# Interface edits in a minibinder against a TfoX domain-containing protein

The target was a TfoX domain-containing protein from Candidatus Jorgensenbacteria, and the sequence used may represent a single domain of it.

Target sequence: MLKRDKSFHDYVLYDLLGGIDGVVSRPMFSGWGIYKNGKIFAFIIDSDLYFKGNKETSRVFEEKGGKQFDYVKKSHPEPVKLPYWSVPEEILEDREVFTEWVSLATKN

Starting minibinder, 72 residues: MSEEEEEEERIRRLFRRVEREIKRRERRAGIGEDKARSIMRQVFALALSMPNNEDSIRKIFRVALRLIREAQ

The predicted pose of the binder on its target:
Amino acid sequence: MLKRDKSFHDYVLYDLLGGIDGVVSRPMFSGWGIYKNGKIFAFIIDSDLYFKGNKETSRVFEEKGGKQFDYVKKSHPEPVKLPYWSVPEEILEDREVFTEWVSLATKN
Amino acid sequence: MSEEEEEEERIRRLFRRVEREIKRRERRAGIGEDKARSIMRQVFALALSMPNNEDSIRKIFRVALRLIREAQ
Repeated sequence: MLKRDKSFHDYVLYDLLGGIDGVVSRPMFSGWGIYKNGKIFAFIIDSDLYFKGNKETSRVFEEKGGKQFDYVKKSHPEPVKLPYWSVPEEILEDREVFTEWVSLATKN
Repeated sequence: MSEEEEEEERIRRLFRRVEREIKRRERRAGIGEDKARSIMRQVFALALSMPNNEDSIRKIFRVALRLIREAQ
């Protein structure tokens, strides 16, 4: 079923990201978009947090277990990938590494 | 209340109505959790690509309904 995890959202927004100026979230159909100064850098879907990445930063995310967001589309033989990588629970619990990942995601 | 604030409120109301209707249609369709999750990811990806306005919300609704029908 289509639903949003409000408890996880509040944990991410107010606990993990609470010290960062200019961060806001906006509800979307299956989760939340997360913005800094009007630019999206992350999103939440199905109790998972994803950070925006690029060619360089994706290596950092993947080395620590981040997995690229994808979805299956009928018109495509392979899953369609977006430039967002999941944040493993291990990283959510490591404030120094998490803060570094936020910096990498907001630079894009 | 300014015209811009009234427009934002209309958009938020439409968004909430559409979201509730998609959830209801998913439940009535009886599609399994894996298919519902797949639809959720597709709808979310689409929403990320669109501006926050009434036309976009209505298009997302049409796409979601098509995906639900295809999953039945």

The site on the target included the N-terminal residues M1, L2 and R4, a largely hydrophobic stretch around M28 and F29, a strand bearing F43 and I45, and a loop containing F69 to K74. Helix 1 of the starting binder met the N-terminus and F29, helix 2 ran across the site, and helix 3 also touched F29.

All structures and outcomes described here were computed with a structure prediction model rather than measured, and they may not reflect real binding. Each trial edited the best binder available at that point, called the parent.

## The F29 patch and the target's N-terminus

Trial 1 combined F15->L, A45->S and I57->L. Put simply, the binder was predicted to hold the target much as before. L15 retained the contacts of F15 with target P27, M28 and F29, S45 stayed against target Y71, and L57 settled against F29, which I57 had only grazed. These mostly conservative edits were tolerated as a set but were not kept.

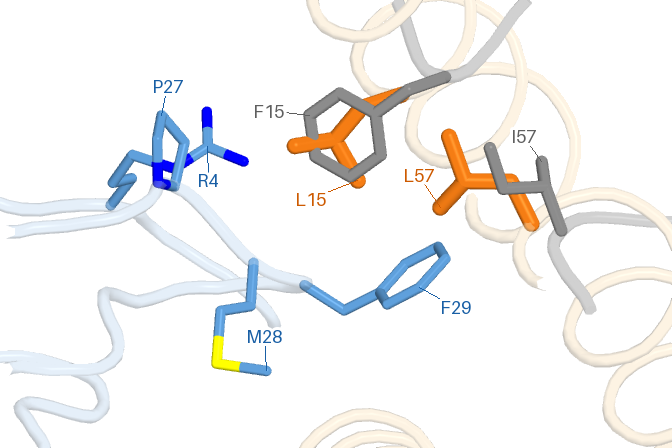
Edits F15->L and I57->L, with old side chains in gray, new ones in orange, and target R4, P27, M28 and F29 in blue. In every panel, a dashed line is a polar contact in that particular model; the text follows the consensus of the predictions, so the two can differ.

In trial 2, E26->M, R37->N and V43->L appeared detrimental to predicted binding. M26 lacked the glutamate's hydrogen bond to the backbone of target L2. N37 bonded to that backbone instead, but the arginine's salt bridge with target D46 was gone. L43 still contacted target F29, although binder V18 no longer did. The lost polar interactions may have been responsible, but no edit was tested alone.

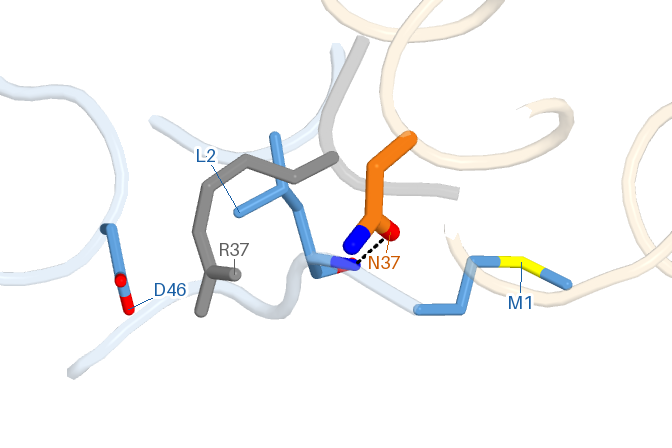
Edit R37->N with target M1, L2 and D46.

## Helices 2 and 3 against the aromatic residues

In trial 3, A45->G yielded a binder expected to grip the target less firmly than the parent. The alanine methyl group had rested on target Y71, whereas glycine only brushed F69, Y71 and L82. Glycine also tends to destabilize helices, so both packing and helix 2 itself may have suffered.

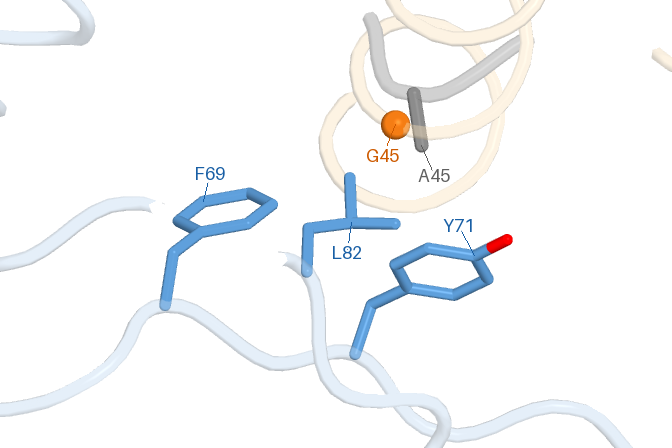
Edit A45->G with target F69, Y71 and L82.

In trial 4, F44->I made predicted binding weaker. The phenylalanine had spanned target M28, S30, G31, F43 and I45. Isoleucine kept F43 and I45 and reached F29 but lost the rest, suggesting that a smaller, branched side chain could not fill the space occupied by the ring.

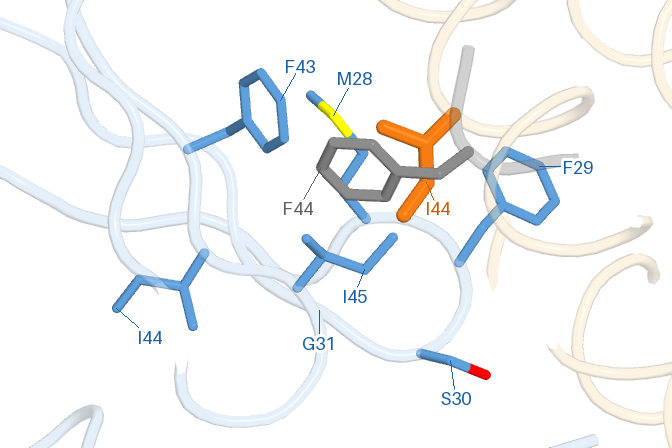
Edit F44->I with target M28 to G31 and F43 to I45.

Trial 5 introduced Q42->H, and the modelled binder was likely on par with the parent. Histidine preserved the contact with target Y71 and the hydrogen bond to the V72 backbone. It also reached K73, and binder E70 formed a salt bridge with target K74. These additions brought no evident advantage, and the parent was unchanged.

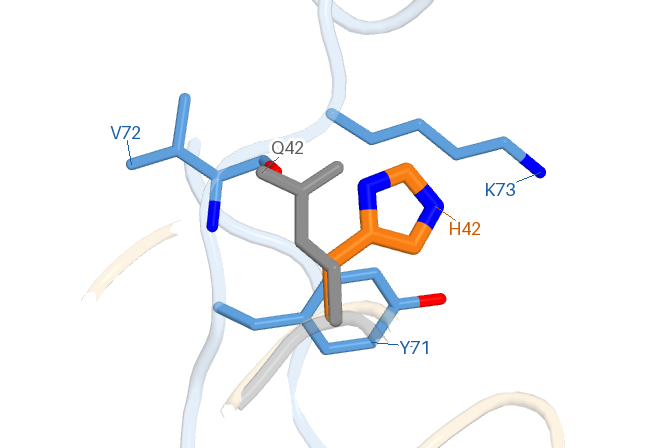
Edit Q42->H with target Y71, V72 and K73.

In trial 6, the predicted effect of I60->L on binding was detrimental. Both isomers lay against target F29, while binder M40 shifted from target S30 to F29. The contacts offered no clear explanation, although the different branching of leucine may have fitted less well.

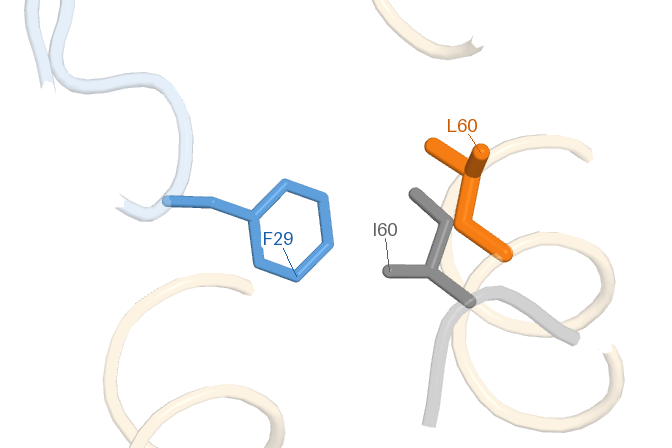
Edit I60->L with target F29.

Trial 7 combined R16->E, Q42->H and A47->H. In short, the binder was predicted to stick more tightly, and it became the parent. A47 had scarcely reached target M28 and F29, whereas H47 lay against both and hydrogen-bonded to the F29 backbone. H42 contacted target Y71 and K73 without the bond to V72, and binder R41 gained a salt bridge with target D70. Neither residue at position 16 made a steady contact. Since Q42->H alone had been neutral, H47 was a plausible contributor, but its effect was not isolated.

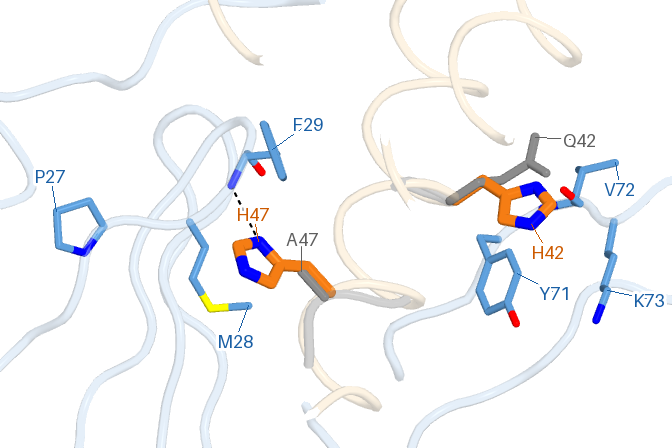
Edits Q42->H and A47->H with target P27 to F29 and Y71 to K73.

In trial 8, I60->V appeared inconsequential for predicted binding and was not retained. Valine maintained the contact with target F29. It shares the beta branching of isoleucine, which leucine lacks, so shape may have mattered more than size here, although leucine was tested in an earlier parent.

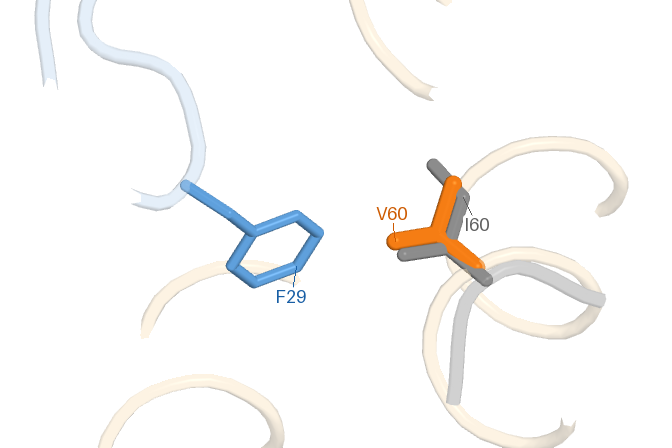
Edit I60->V with target F29.

## The binding face of helix 2

In trial 9, R41->L gave a binder with a looser predicted grip than the parent. Arginine had lain against target F69 and engaged D70 through both a salt bridge and a backbone hydrogen bond. Leucine contacted target L2 and I45 instead, and binder E26 lost its hold on target M1. The new hydrophobic contacts apparently did not compensate for the lost polar anchoring.

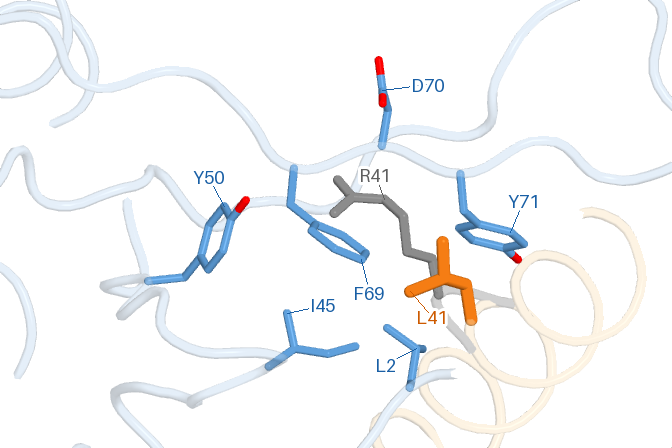
Edit R41->L with target L2, I45, F69 and D70.

In trial 10, L48->F weakened computed binding. Phenylalanine kept the leucine's contacts with target M28 and F43 and added target I40, L82 and Y84. The wider contact did not explain the outcome, though the rigid ring may have crowded this hydrophobic patch.

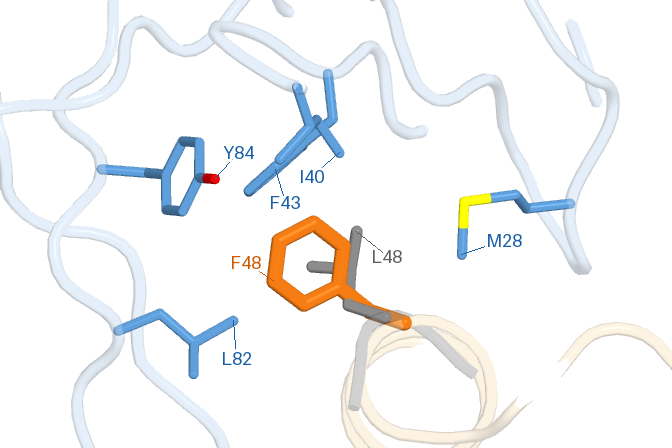
Edit L48->F with target M28, I40, F43, L82 and Y84.

Trial 11 introduced H47->W, and the modelled complex was likely looser than that of the parent. Tryptophan still covered target M28 and F29 but made no hydrogen bond to the F29 backbone. This suggested that histidine suited the position through its compact size and a well-placed polar nitrogen.

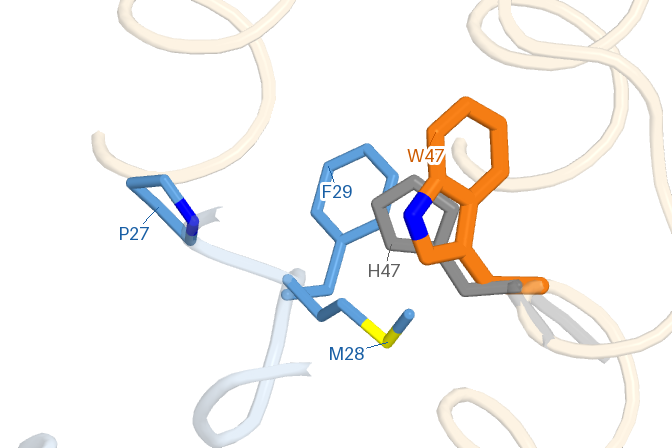
Edit H47->W with target P27, M28 and F29.

In trial 12, the predicted effect of S38->V was neutral, and serine was kept. Either side chain only skimmed target V72, probably leaving little for a more hydrophobic residue to gain.

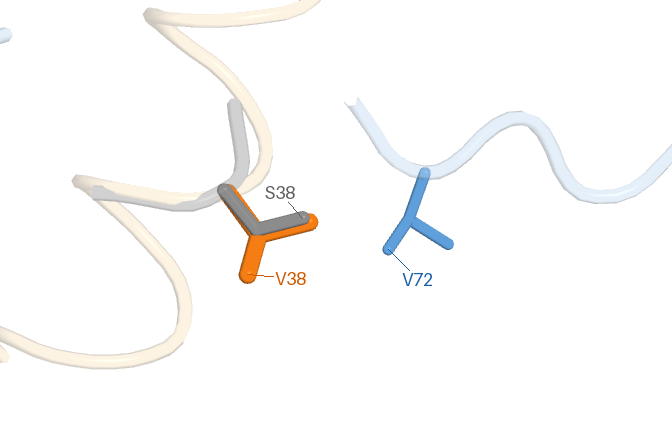
Edit S38->V with target V72.

Trial 13 tested L48->N. Put simply, this binder was expected to stick less tightly. Asparagine made only glancing contact with target M28, F43 and their hydrophobic neighbors, and a new hydrogen bond from binder N52 to target R26 did not offset the loss. Together with trial 10, this pointed to a preference for a medium-sized nonpolar side chain.

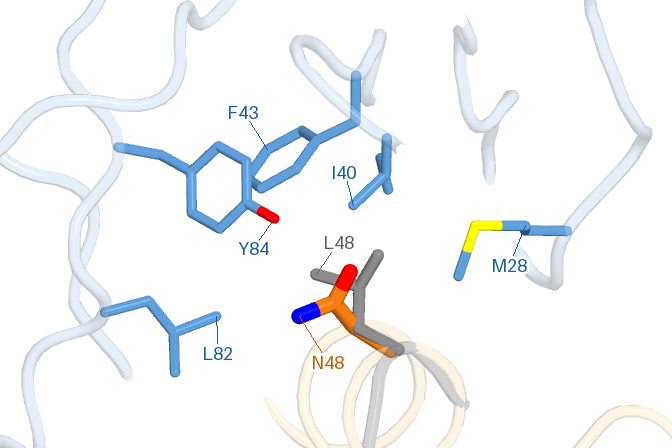
Edit L48->N with target M28, I40, F43, L82 and Y84.

## Contacts around target M1, L2 and R4

In trial 14, E19->L, A45->S and I60->Q appeared severely detrimental to predicted binding. L19 lost the salt bridge with target R4 and the contact with M1, and it hardly reached F29. Q60 placed a polar amide against the F29 ring, while S45 contacted target Y71 and L82. The salt bridge from binder R41 to target D70 also disappeared. Because S45 had been tolerated within trial 1, the other two edits were the likelier causes, but their effects could not be separated.

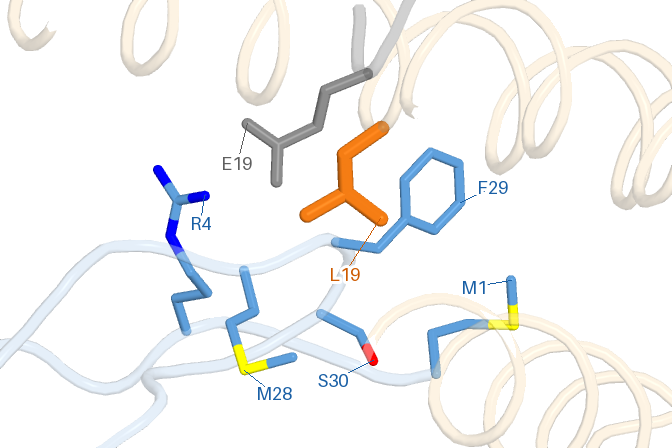
Edit E19->L with target M1, R4 and M28 to S30.

In trial 15, M40->F made predicted binding stronger, and the edit was carried forward. Methionine had contacted target L2, S30 and I45. Phenylalanine lay against M1 and L2, while binder R41 picked up the contact with I45. The less flexible ring may have offered a better hydrophobic surface for the target's N-terminus.

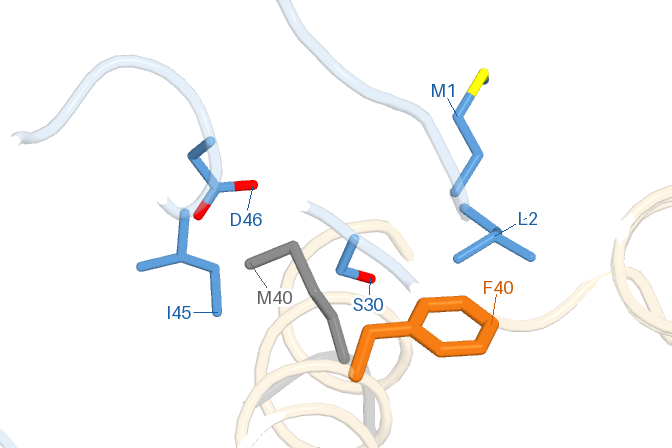
Edit M40->F with target M1, L2, S30 and I45.

In trial 16, K23->E, F40->I and R41->K produced a binder predicted to grip less firmly than the new parent. Positions 23 and 40 both lost contact with target L2, and binder E26 lost its hydrogen bond to the L2 backbone. K41 preserved the interactions with target F69 and D70, while the contact with I45 passed to position 40. Disengagement from L2 was a reasonable explanation, although no single edit could be blamed.

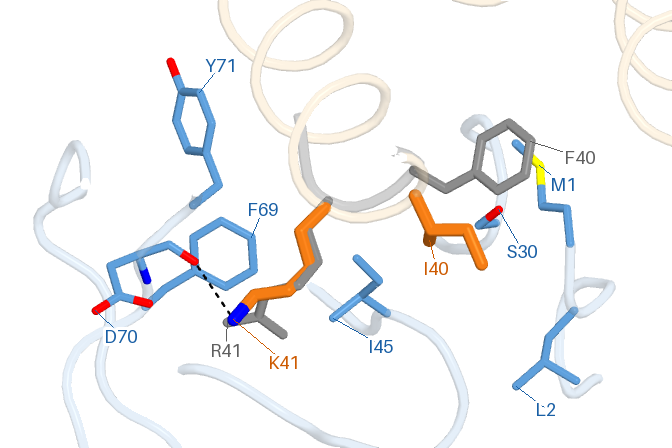
Edits R41->K and F40->I with target M1, L2, I45, F69 and D70.

## The Y71 loop and the P27 edge

Trial 17 repeated A45->G in the current parent, and its computed effect on binding was unfavorable. As in trial 3, close contact with target Y71 was lost, and this time the salt bridge from binder R41 to target D70 went too. The agreement between two backgrounds supported a role for the methyl group in packing, helix stability or both.

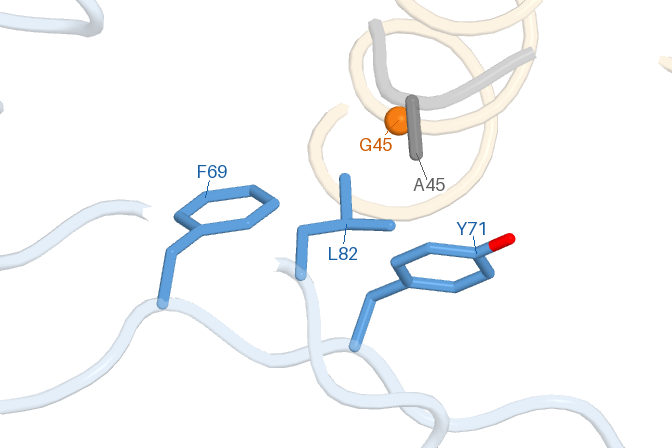
Edit A45->G with target F69, Y71 and L82.

Trial 18 combined R12->F, A45->G and F61->L. In short, the binder was predicted to hold the target far less tightly. F12 reached target P27, where arginine had made no steady contact, while G45 again drew away from target Y71. Position 61 had no steady target contact before or after. The decline exceeded that of A45->G alone, and the contacts did not clearly account for the difference.

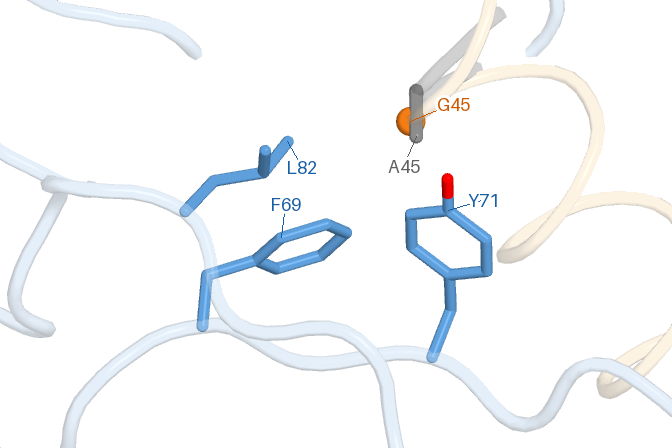
Edit A45->G from trial 18 with target F69, Y71 and L82.

In trial 19, R12->F alone appeared to make no real difference to predicted binding and was not kept. The ring again rested on target P27, a peripheral contact that seemed to add little. The extra decline in trial 18 therefore probably came from F61->L, perhaps through the binder's internal packing, or from the edits acting together.

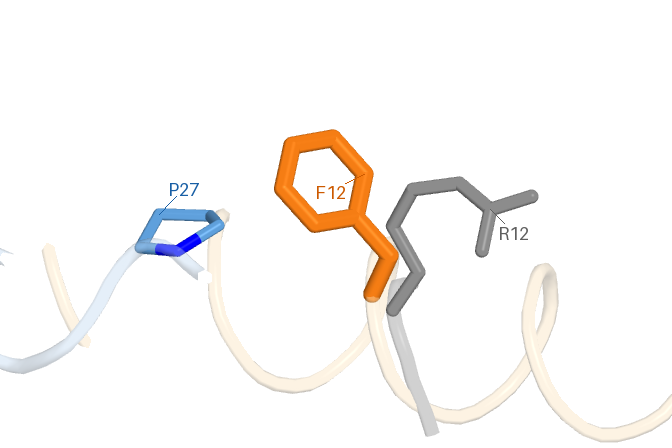
Edit R12->F with target P27.

## The complete interface

The best design came from trial 15 and carried R16->E, M40->F, Q42->H and A47->H. It was predicted to bind far better than the starting design, and its interface was modelled with confidence.

Final sequence: MSEEEEEEERIRRLFERVEREIKRRERRAGIGEDKARSIFRHVFALHLSMPNNEDSIRKIFRVALRLIREAQ

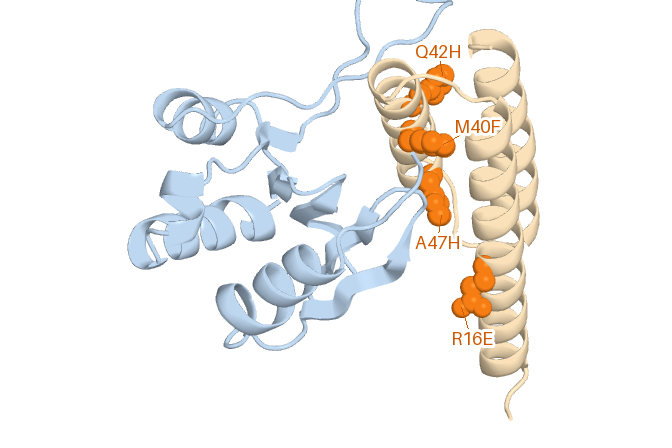
The final complex, with the target in pale blue, the binder in pale orange and side chains that differ from the start as orange spheres.

The predictions favored a binder that surrounded target F29 with nonpolar side chains, here F15, V18, I22, V43, I57 and a beta-branched isoleucine or valine at position 60. On helix 2, they favored phenylalanine at 40 against target M1 and L2, phenylalanine at 44 and leucine at 48 against target M28 and F43, and alanine at 45 against target Y71. Histidine at 47 combined packing with a hydrogen bond to the F29 backbone.

Around this hydrophobic center, the favored designs kept charged partners for the target: binder E19 for R4, E26 for the N-terminal backbone, R37 for D46 and R41 for D70. Binder positions 12, 38 and 42 tolerated the single edits tried. The predictions argued against glycine at 45, isoleucine at 44, leucine at 41 or 60, a polar residue at 48, and bulkier rings at 47 or 48, even where the larger side chain touched more of the target.